# Mutating a nanobody against a DUF192 domain-containing protein

The target was a DUF192 domain-containing protein from a Candidatus Diapherotrites archaeon.

Target sequence: MPRLIQRIGEQFHLRQVKHARTFGQRFMGLMGVSPGSYDYALVFHLHTPGKINASIHMLFMRFPIDVLFLDARQQVVDAVESLPPWTLNYTPKKDAAYIVELPAGTIAKHHITLHTPIRWT

Starting nanobody, numbered sequentially rather than by an antibody scheme: QVKLEESGGGLVQAGRSLRLSCAASEHTFNLFAMGWFRQAPGKERESVAVIRVGDDSISYADSVKGRFTISRDNAKKTLYLQMNSLKPEDTAVYYCAAIRPGLPLDVSWGQGTQVTVSS

Computed backbone of the complex, before any changes:
């Protein structure tokens, strides 16, 4: 079992996935989620790719998280390890079309690097 | 836009108390949250206490739990921070923040008020 994420060839496949598609879902994100119930990837779907509109916040978060910013080809363009709770705004270094929030330590454990393709079903 | 004016800062001996106030220029109907943040020289601005509008749930930084109390008075459009048992490490500029929902967040900041705690 890798229940969360699995390397297959040059790609990573997310195995436990929830989605944030609407503005409200993306704004809420993982707010208020308990540490004990956070064992999945949250995939944000941006209506318009960009840098500023791919900004995230950590208000009312109860734990740090890892974050991957993906372009439209689902390749990693920016990554943040252990983003602290109460970070007001983090803006990715490059345009993103997707954001993937992961339990802290996932990036380091799997050695996820820039340009790595991230897939889900 | 909300305009915010902090007051109540100053120089105080360790163990004493201060009360910060933040006056808002208009009603805070659209706000997601209000809070107090602080920034010490050479450090990044950090959260101190935040209150969620609507349900009044409160979050405190671990370093201030049990010593600081955030509150607000909607009729006066004022946010407060009661700071008891002050320590030298509480020395910082304290900023009031009004936070509207958004991605990125739409944060309005006050000008800041200096709190200096002498040992």
């Amino acid at each position: 079992m890798p229940r969360l994420i699995q390397r297959i060839g040059e790609q990573f496949h997310l195995r436990q996935v929830k989605h944030a598609r609407t503005f409200g879902q993306r704004f809420m994100g993982l707010m208020g989620v308990s540490p004990g119930s956070y064992d999945y990837a949250l995939v944000f779907h941006l209506h318009t790719p960009g840098k500023i509109n791919a900004s995230i916040h950590m208000l009312f978060m109860r734990f740090p998280i890892d974050v991957l910013f993906l372009d439209a080809r689902q390749q990693v363009v920016d990554a943040v390890e252990s983003l602290p709770p109460w970070t007001l705004n983090y803006t990715p270094k490059k345009d993103a079309a997707y954001i993937v929030e992961l339990p802290a330590g996932t990036i380091a454990k799997h050695h996820i690097t820039l340009h790595t393709p991230i897939r889900w079903t | 836009q909300v305009k915010l004016e902090e007051s109540g800062g100053g120089l105080v001996q360790a163990g004493r108390s201060l009360r910060l106030s933040c006056a808002a220029s208009e009603h805070t109907f659209n706000l997601f949250a209000m809070g107090w943040f602080r920034q010490a020289p050479g450090k990044e601005r950090e959260s101190v206490a935040v209150i969620r509008v609507g349900d009044d749930s409160i979050s405190y930084a671990d370093s201030v739990k049990g010593r600081f109390t955030i509150s607000r008075d909607n009729a006066k459009k004022t946010l407060y921070l009661q700071m008891n048992s002050l320590k030298p490490e509480d020395t910082a500029v304290y900023y009031c923040a009004a936070i509207r929902p958004g991605l990125p967040l739409d944060v309005s900041w006050g000008q800041g008020t200096q709190v200096t705690v002498s040992s």

All structures and binding outcomes here were computed, and none was measured at the bench.

1. For the A33E/S57W variant, predicted affinity fell sharply relative to the starting nanobody, which served as the template. Binder A33 in CDR1 had rested against target F60, which S57 in CDR2 only grazed. The variant could not be placed reliably on the target. A carboxylate beside a nonpolar ring or the bulk of tryptophan may have been responsible, but their effects were not separated.

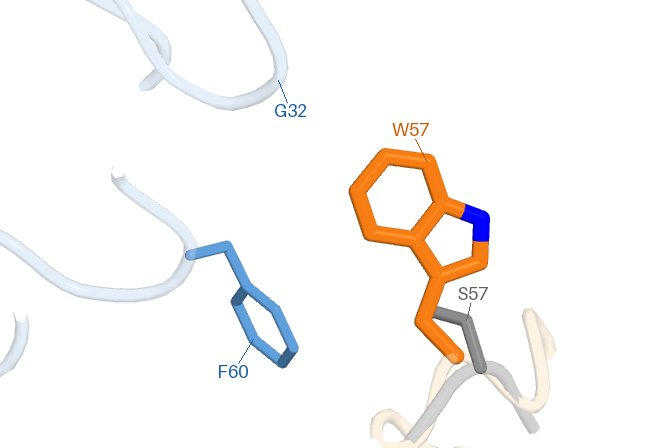
S57W overlaid on the earlier pose near target G32 and F60, with the old side chain gray, the new one orange and target residues blue. Throughout, dashed lines are the polar contacts of just the one model drawn; the text goes by what most predictions agree on, which may be fewer bonds.

2. Against the template, P104Y/L105F lost heavily on predicted affinity. In CDR3, P104 had contacted target I52, S55 and N89, while L105 lay against target F27, H57, L59 and L88 and made a backbone hydrogen bond to N89. No dependable binding mode emerged, perhaps because this closely fitted stretch could not accommodate two aromatic rings.

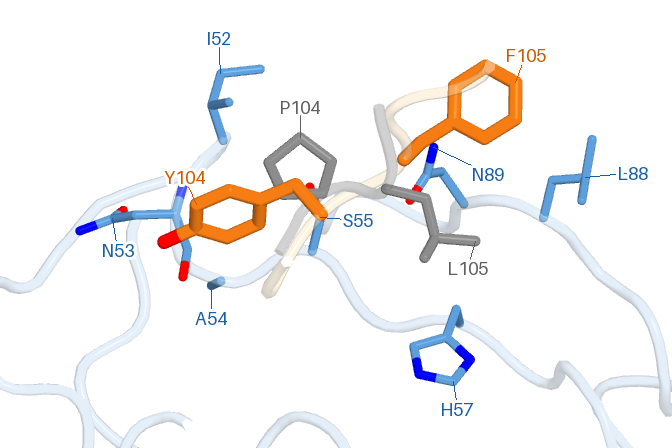
P104Y/L105F overlaid on the earlier pose, with target I52, S55, H57, L88 and N89.

3. According to the prediction, S57Y/P101R bound better than the template, and it became the new template. Binder Y57 lay against target F60, which serine had hardly reached, while R101 in CDR3 kept proline's contact with target F27. Added aromatic packing was a plausible benefit, although this round could not assign the gain to either mutation.

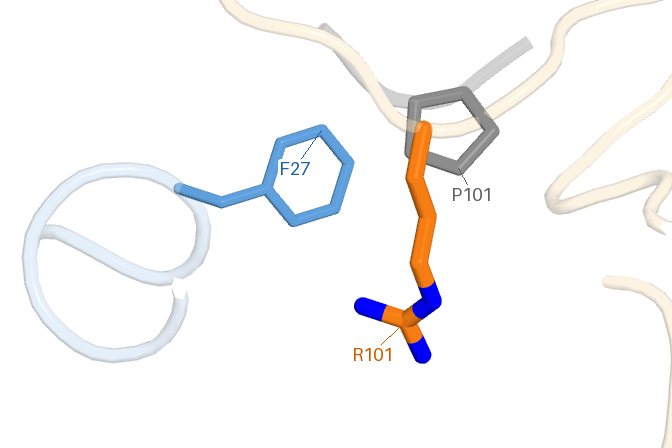
P101R beside target F27.

4. L103Q produced looser predicted binding than the template and was not kept. This CDR3 leucine had nestled against F23, R26 and F27 on a target helix. Glutamine instead formed hydrogen bonds to target R26 and the backbone of N53, and binder V107 replaced L105 against target L88. The polar bonds apparently did not repay the lost hydrophobic packing.

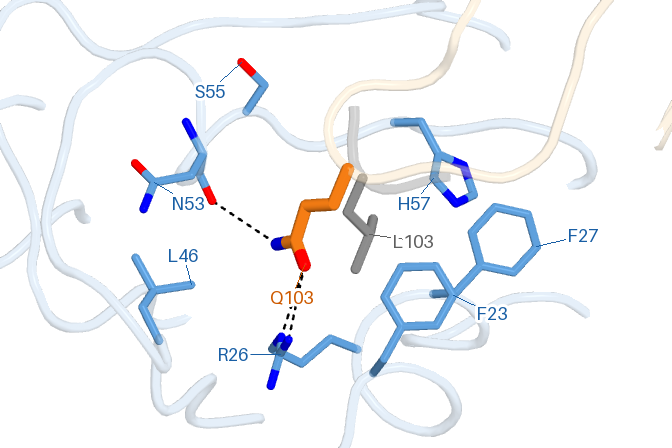
L103Q with target F23, R26, F27 and N53.

5. Under L105V, predicted binding was better, and the mutation joined the template. Leucine had contacted target F27, H57, L59 and L88. Valine kept only H57 from that set, but restored the backbone hydrogen bond to target N89, which the previous template lacked. Binder V50 also regained contact with target W86. The shorter side chain may have let CDR3 settle more favorably against the target.

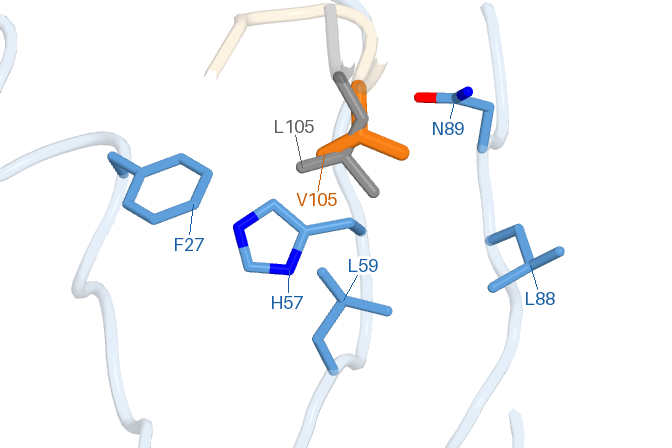
L105V with target F27, H57, L59, L88 and N89.

6. When L103Q was tried on this newer template, predicted affinity dropped steeply. Packing against target F23, R26 and F27 again disappeared, and glutamine lay against target N53, hydrogen bonding to the backbones of N53 and S55. A loss in both backgrounds strengthened the inference that the helix needed a nonpolar partner here.

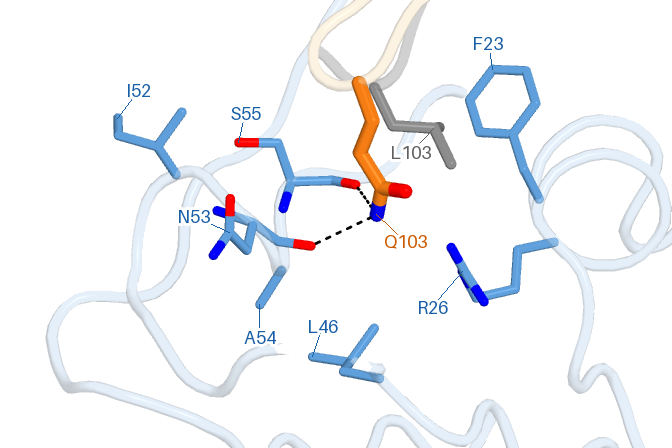
L103Q with target F23, R26, N53 and S55.

7. F32W lost to the template by a wide margin on predicted affinity. Either ring at this CDR1 position contacted target F27, M31, L59 and F60, so the immediate partners did not explain the result. Elsewhere, binder V50 lost target W86, while binder V105 and V107 picked up target L88. These shifts suggested that the larger indole had altered how the nanobody sat.

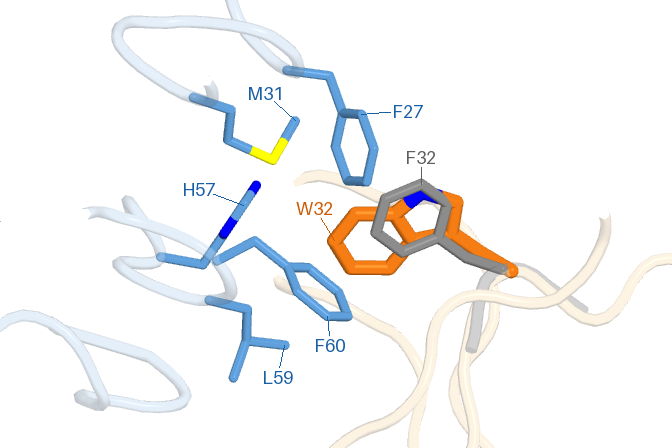
F32W among target F27, M31, H57, L59 and F60.

8. The G102T variant was predicted to bind better than the template and replaced it. Like glycine, threonine at this CDR3 position only brushed target F23 and F27. However, binder R101 gained contact with target F23, while binder P104 lost target N89. Threonine restricts the backbone more than glycine does, so the benefit may have come through the shape of the loop.

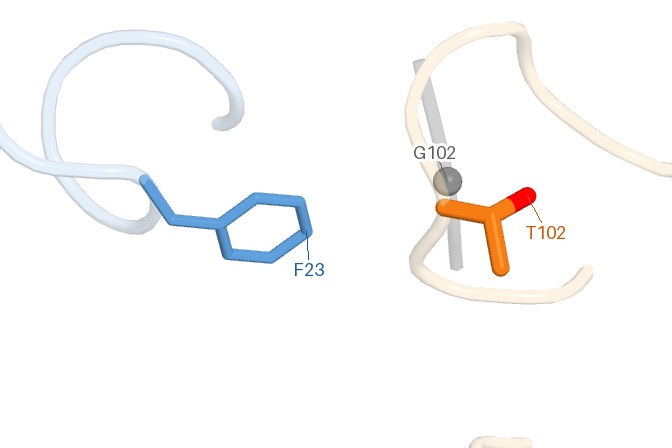
G102T near target F23.

9. F32V/Y57S gave weaker predicted binding than the template. Binder V32 retained target F27 but no longer reached M31, L59 or F60, and the return to serine at binder position 57 removed another contact with target F60. Both mutations stripped packing from the same ring, so either could have contributed.

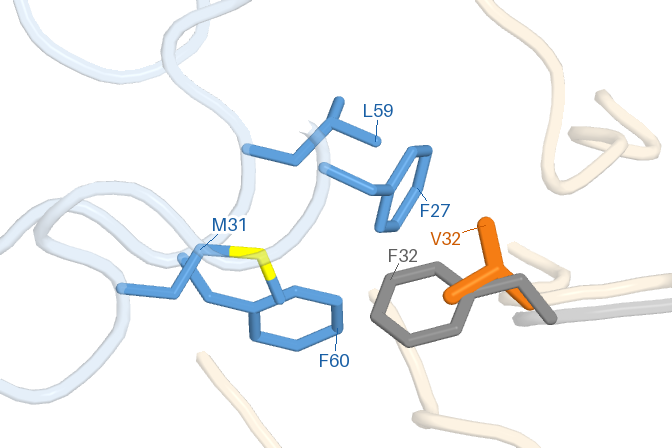
F32V with target F27, M31, L59 and F60.

10. Under F32W, now tested alongside T102, modelled binding was again much worse than the template's. Tryptophan kept phenylalanine's target partners, F27, M31, L59 and F60, but binder V50 lost target W86 and binder V105 lost target L59. The recurring loss at W86 hinted that extra bulk in CDR1 disturbed the fit farther away.

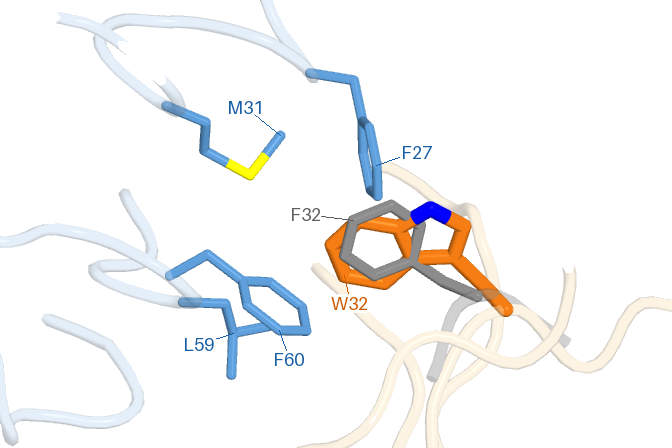
F32W against target F27, M31, L59 and F60.

11. For R52W, predicted affinity fell far below that of the template. This CDR2 arginine had lain against target F60, and the variant had no trustworthy bound arrangement. Arginine can engage an aromatic ring through its aliphatic stem and its flat, positively charged tip. Tryptophan may have been too bulky, or may have lacked the necessary charge.

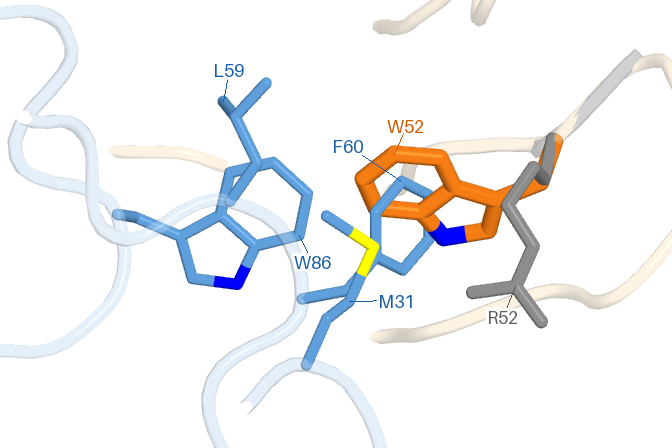
R52W overlaid on the earlier pose, with target M31, L59, F60 and W86.

12. Against the template, R52M also lost heavily on predicted affinity. With arginine's contact to target F60 removed, the nanobody's placement was again uncertain. Because methionine is slim and flexible, bulk alone could not explain both substitutions. Arginine's charge or particular shape probably mattered.

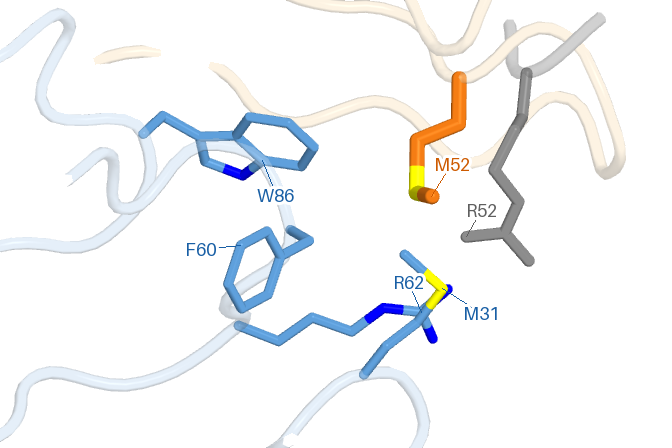
R52M with target M31, F60, R62 and W86.

13. According to the prediction, V105Y bound far worse than the template. Valine had contacted target H57 and L59 and made the backbone hydrogen bond to N89. Tyrosine instead met target H57 and L88 and bonded to the L88 backbone. Binder F32 also lost target L59, and binder P104 lost target S55, consistent with a large ring displacing its neighbors.

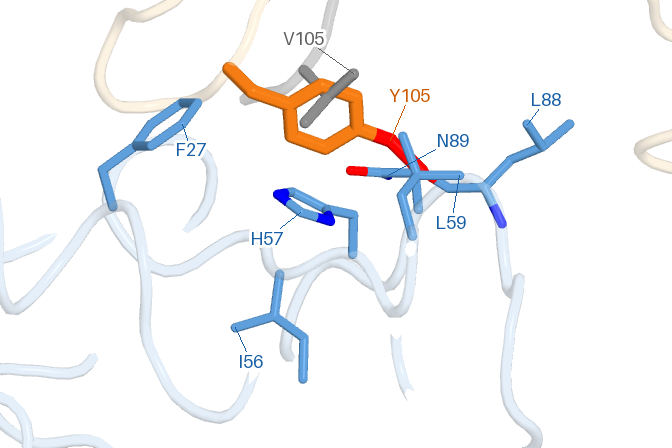
V105Y with target H57, L59, L88 and N89.

14. R101M produced looser predicted binding than the template. Both side chains lay against target F23 and F27, so the contacts did not account for the difference. One possibility was an attraction between arginine's positive charge and the aromatic faces, which neutral methionine could not supply.

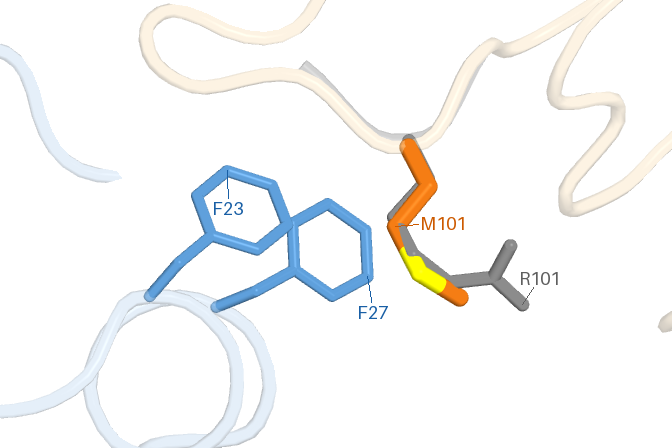
R101M beside target F23 and F27.

15. Under Y57M/R101Y, computed binding was worse than the template's. Binder M57 only skimmed target F60, where tyrosine had packed, while binder Y101 preserved the contacts with target F23 and F27. Reduced packing in CDR2, the missing charge in CDR3, or both may have caused the decline.

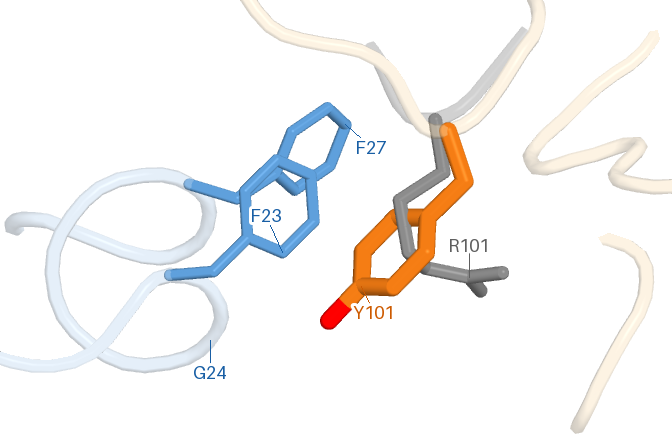
R101Y with target F23, G24 and F27.

16. For R100L, predicted affinity stayed about level, and the template was retained. Arginine and leucine alike made only marginal contact with target F27. This CDR3 side chain seemed to contribute little to the interface, which would explain why removing its charge mattered less than at neighboring R101.

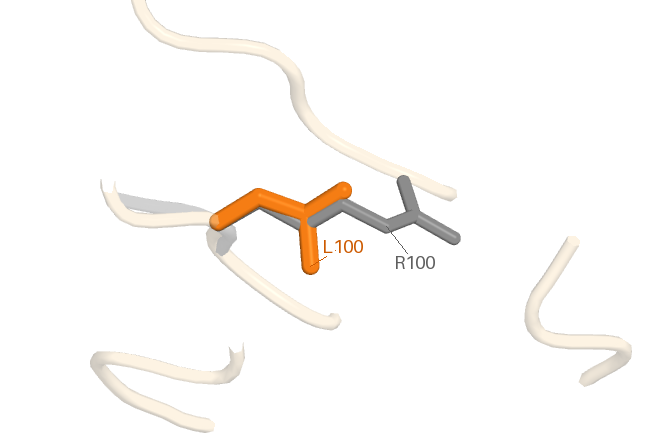
R100L, with no target residue near enough to be drawn.

17. V50M/R101L lost badly to the template on predicted affinity. In CDR2, methionine kept valine's contact with target F60 but exchanged W86 for L59. Binder L101 held target F27 but lost F23, and binder V107 gained target L88. Each mutation gave up an aromatic partner, and neither could be blamed alone.

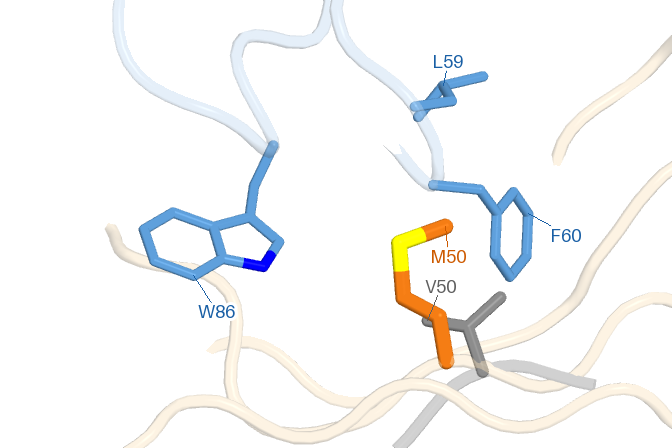
V50M with target L59, F60 and W86.

18. The F32I variant was predicted to bind much worse than the template. Isoleucine kept target F27 but lost M31, L59 and F60, and binder R101 slipped off target F23. Taken with the valine and tryptophan variants, this suggested that hydrophobicity was insufficient and that the site favored phenylalanine's size and flat shape.

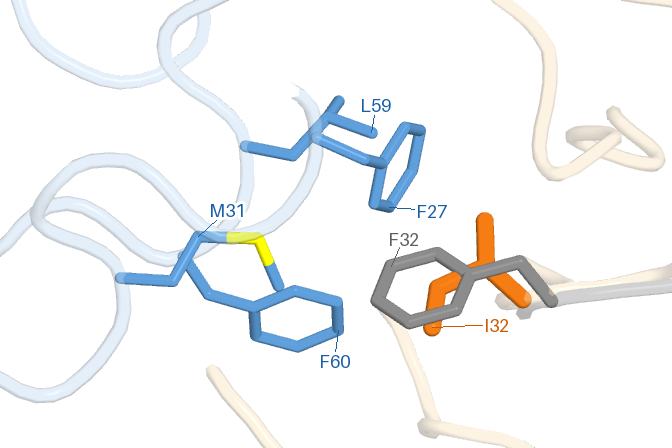
F32I with target F27, M31, L59 and F60.

19. L103Y weakened predicted binding relative to the template. Tyrosine kept leucine's contact with target F23 but gave up R26 and F27, forming hydrogen bonds to the backbones of target N53 and S55. Binder V105 gained target F27. As with glutamine, new hydrogen bonds seemed a poor exchange for covering the helix.

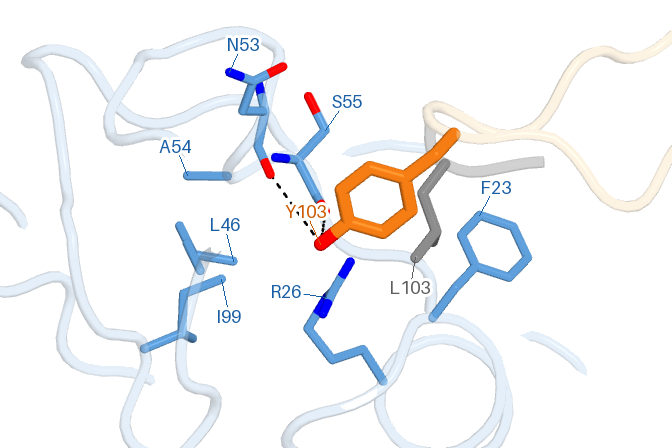
L103Y with target F23, R26, N53 and S55.

The best design overall was the template from round 8, carrying S57Y/P101R/G102T/L105V. It was predicted to bind far better than the starting nanobody, and its interface was modelled with confidence.

Final sequence: QVKLEESGGGLVQAGRSLRLSCAASEHTFNLFAMGWFRQAPGKERESVAVIRVGDDYISYADSVKGRFTISRDNAKKTLYLQMNSLKPEDTAVYYCAAIRRTLPVDVSWGQGTQVTVSS

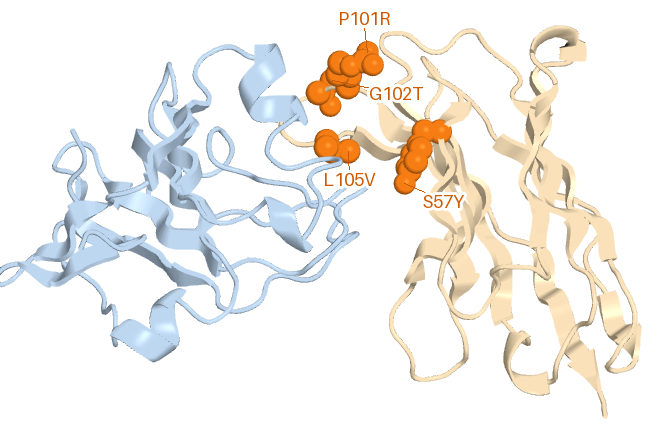
The final complex, with the target pale blue, the binder pale orange and the side chains changed from the start as orange spheres.

The predictions favored a binder that surrounded target F60 with well-fitted side chains. Binder F32 spanned that ring and target F27, M31 and L59, while binder R52 tolerated neither replacement tried. An aromatic Y57 and compact A33 and V50 completed the cluster, although evidence for these came only from paired mutations. Framework residues F37 and W109 met target L88, and framework S47 met target W86, but none was varied.

In CDR3, the predictions favored arginine at 101 and leucine at 103 against the target's F23/F27 helix, with threonine between them. At 105 they favored a small, nonpolar valine whose backbone bonded to target N89. They argued against enlarging or shrinking binder F32, placing aromatic bulk at 105, replacing the arginines at 52 or 101 with neutral side chains, and trading the hydrophobic packing of L103 for hydrogen bonds.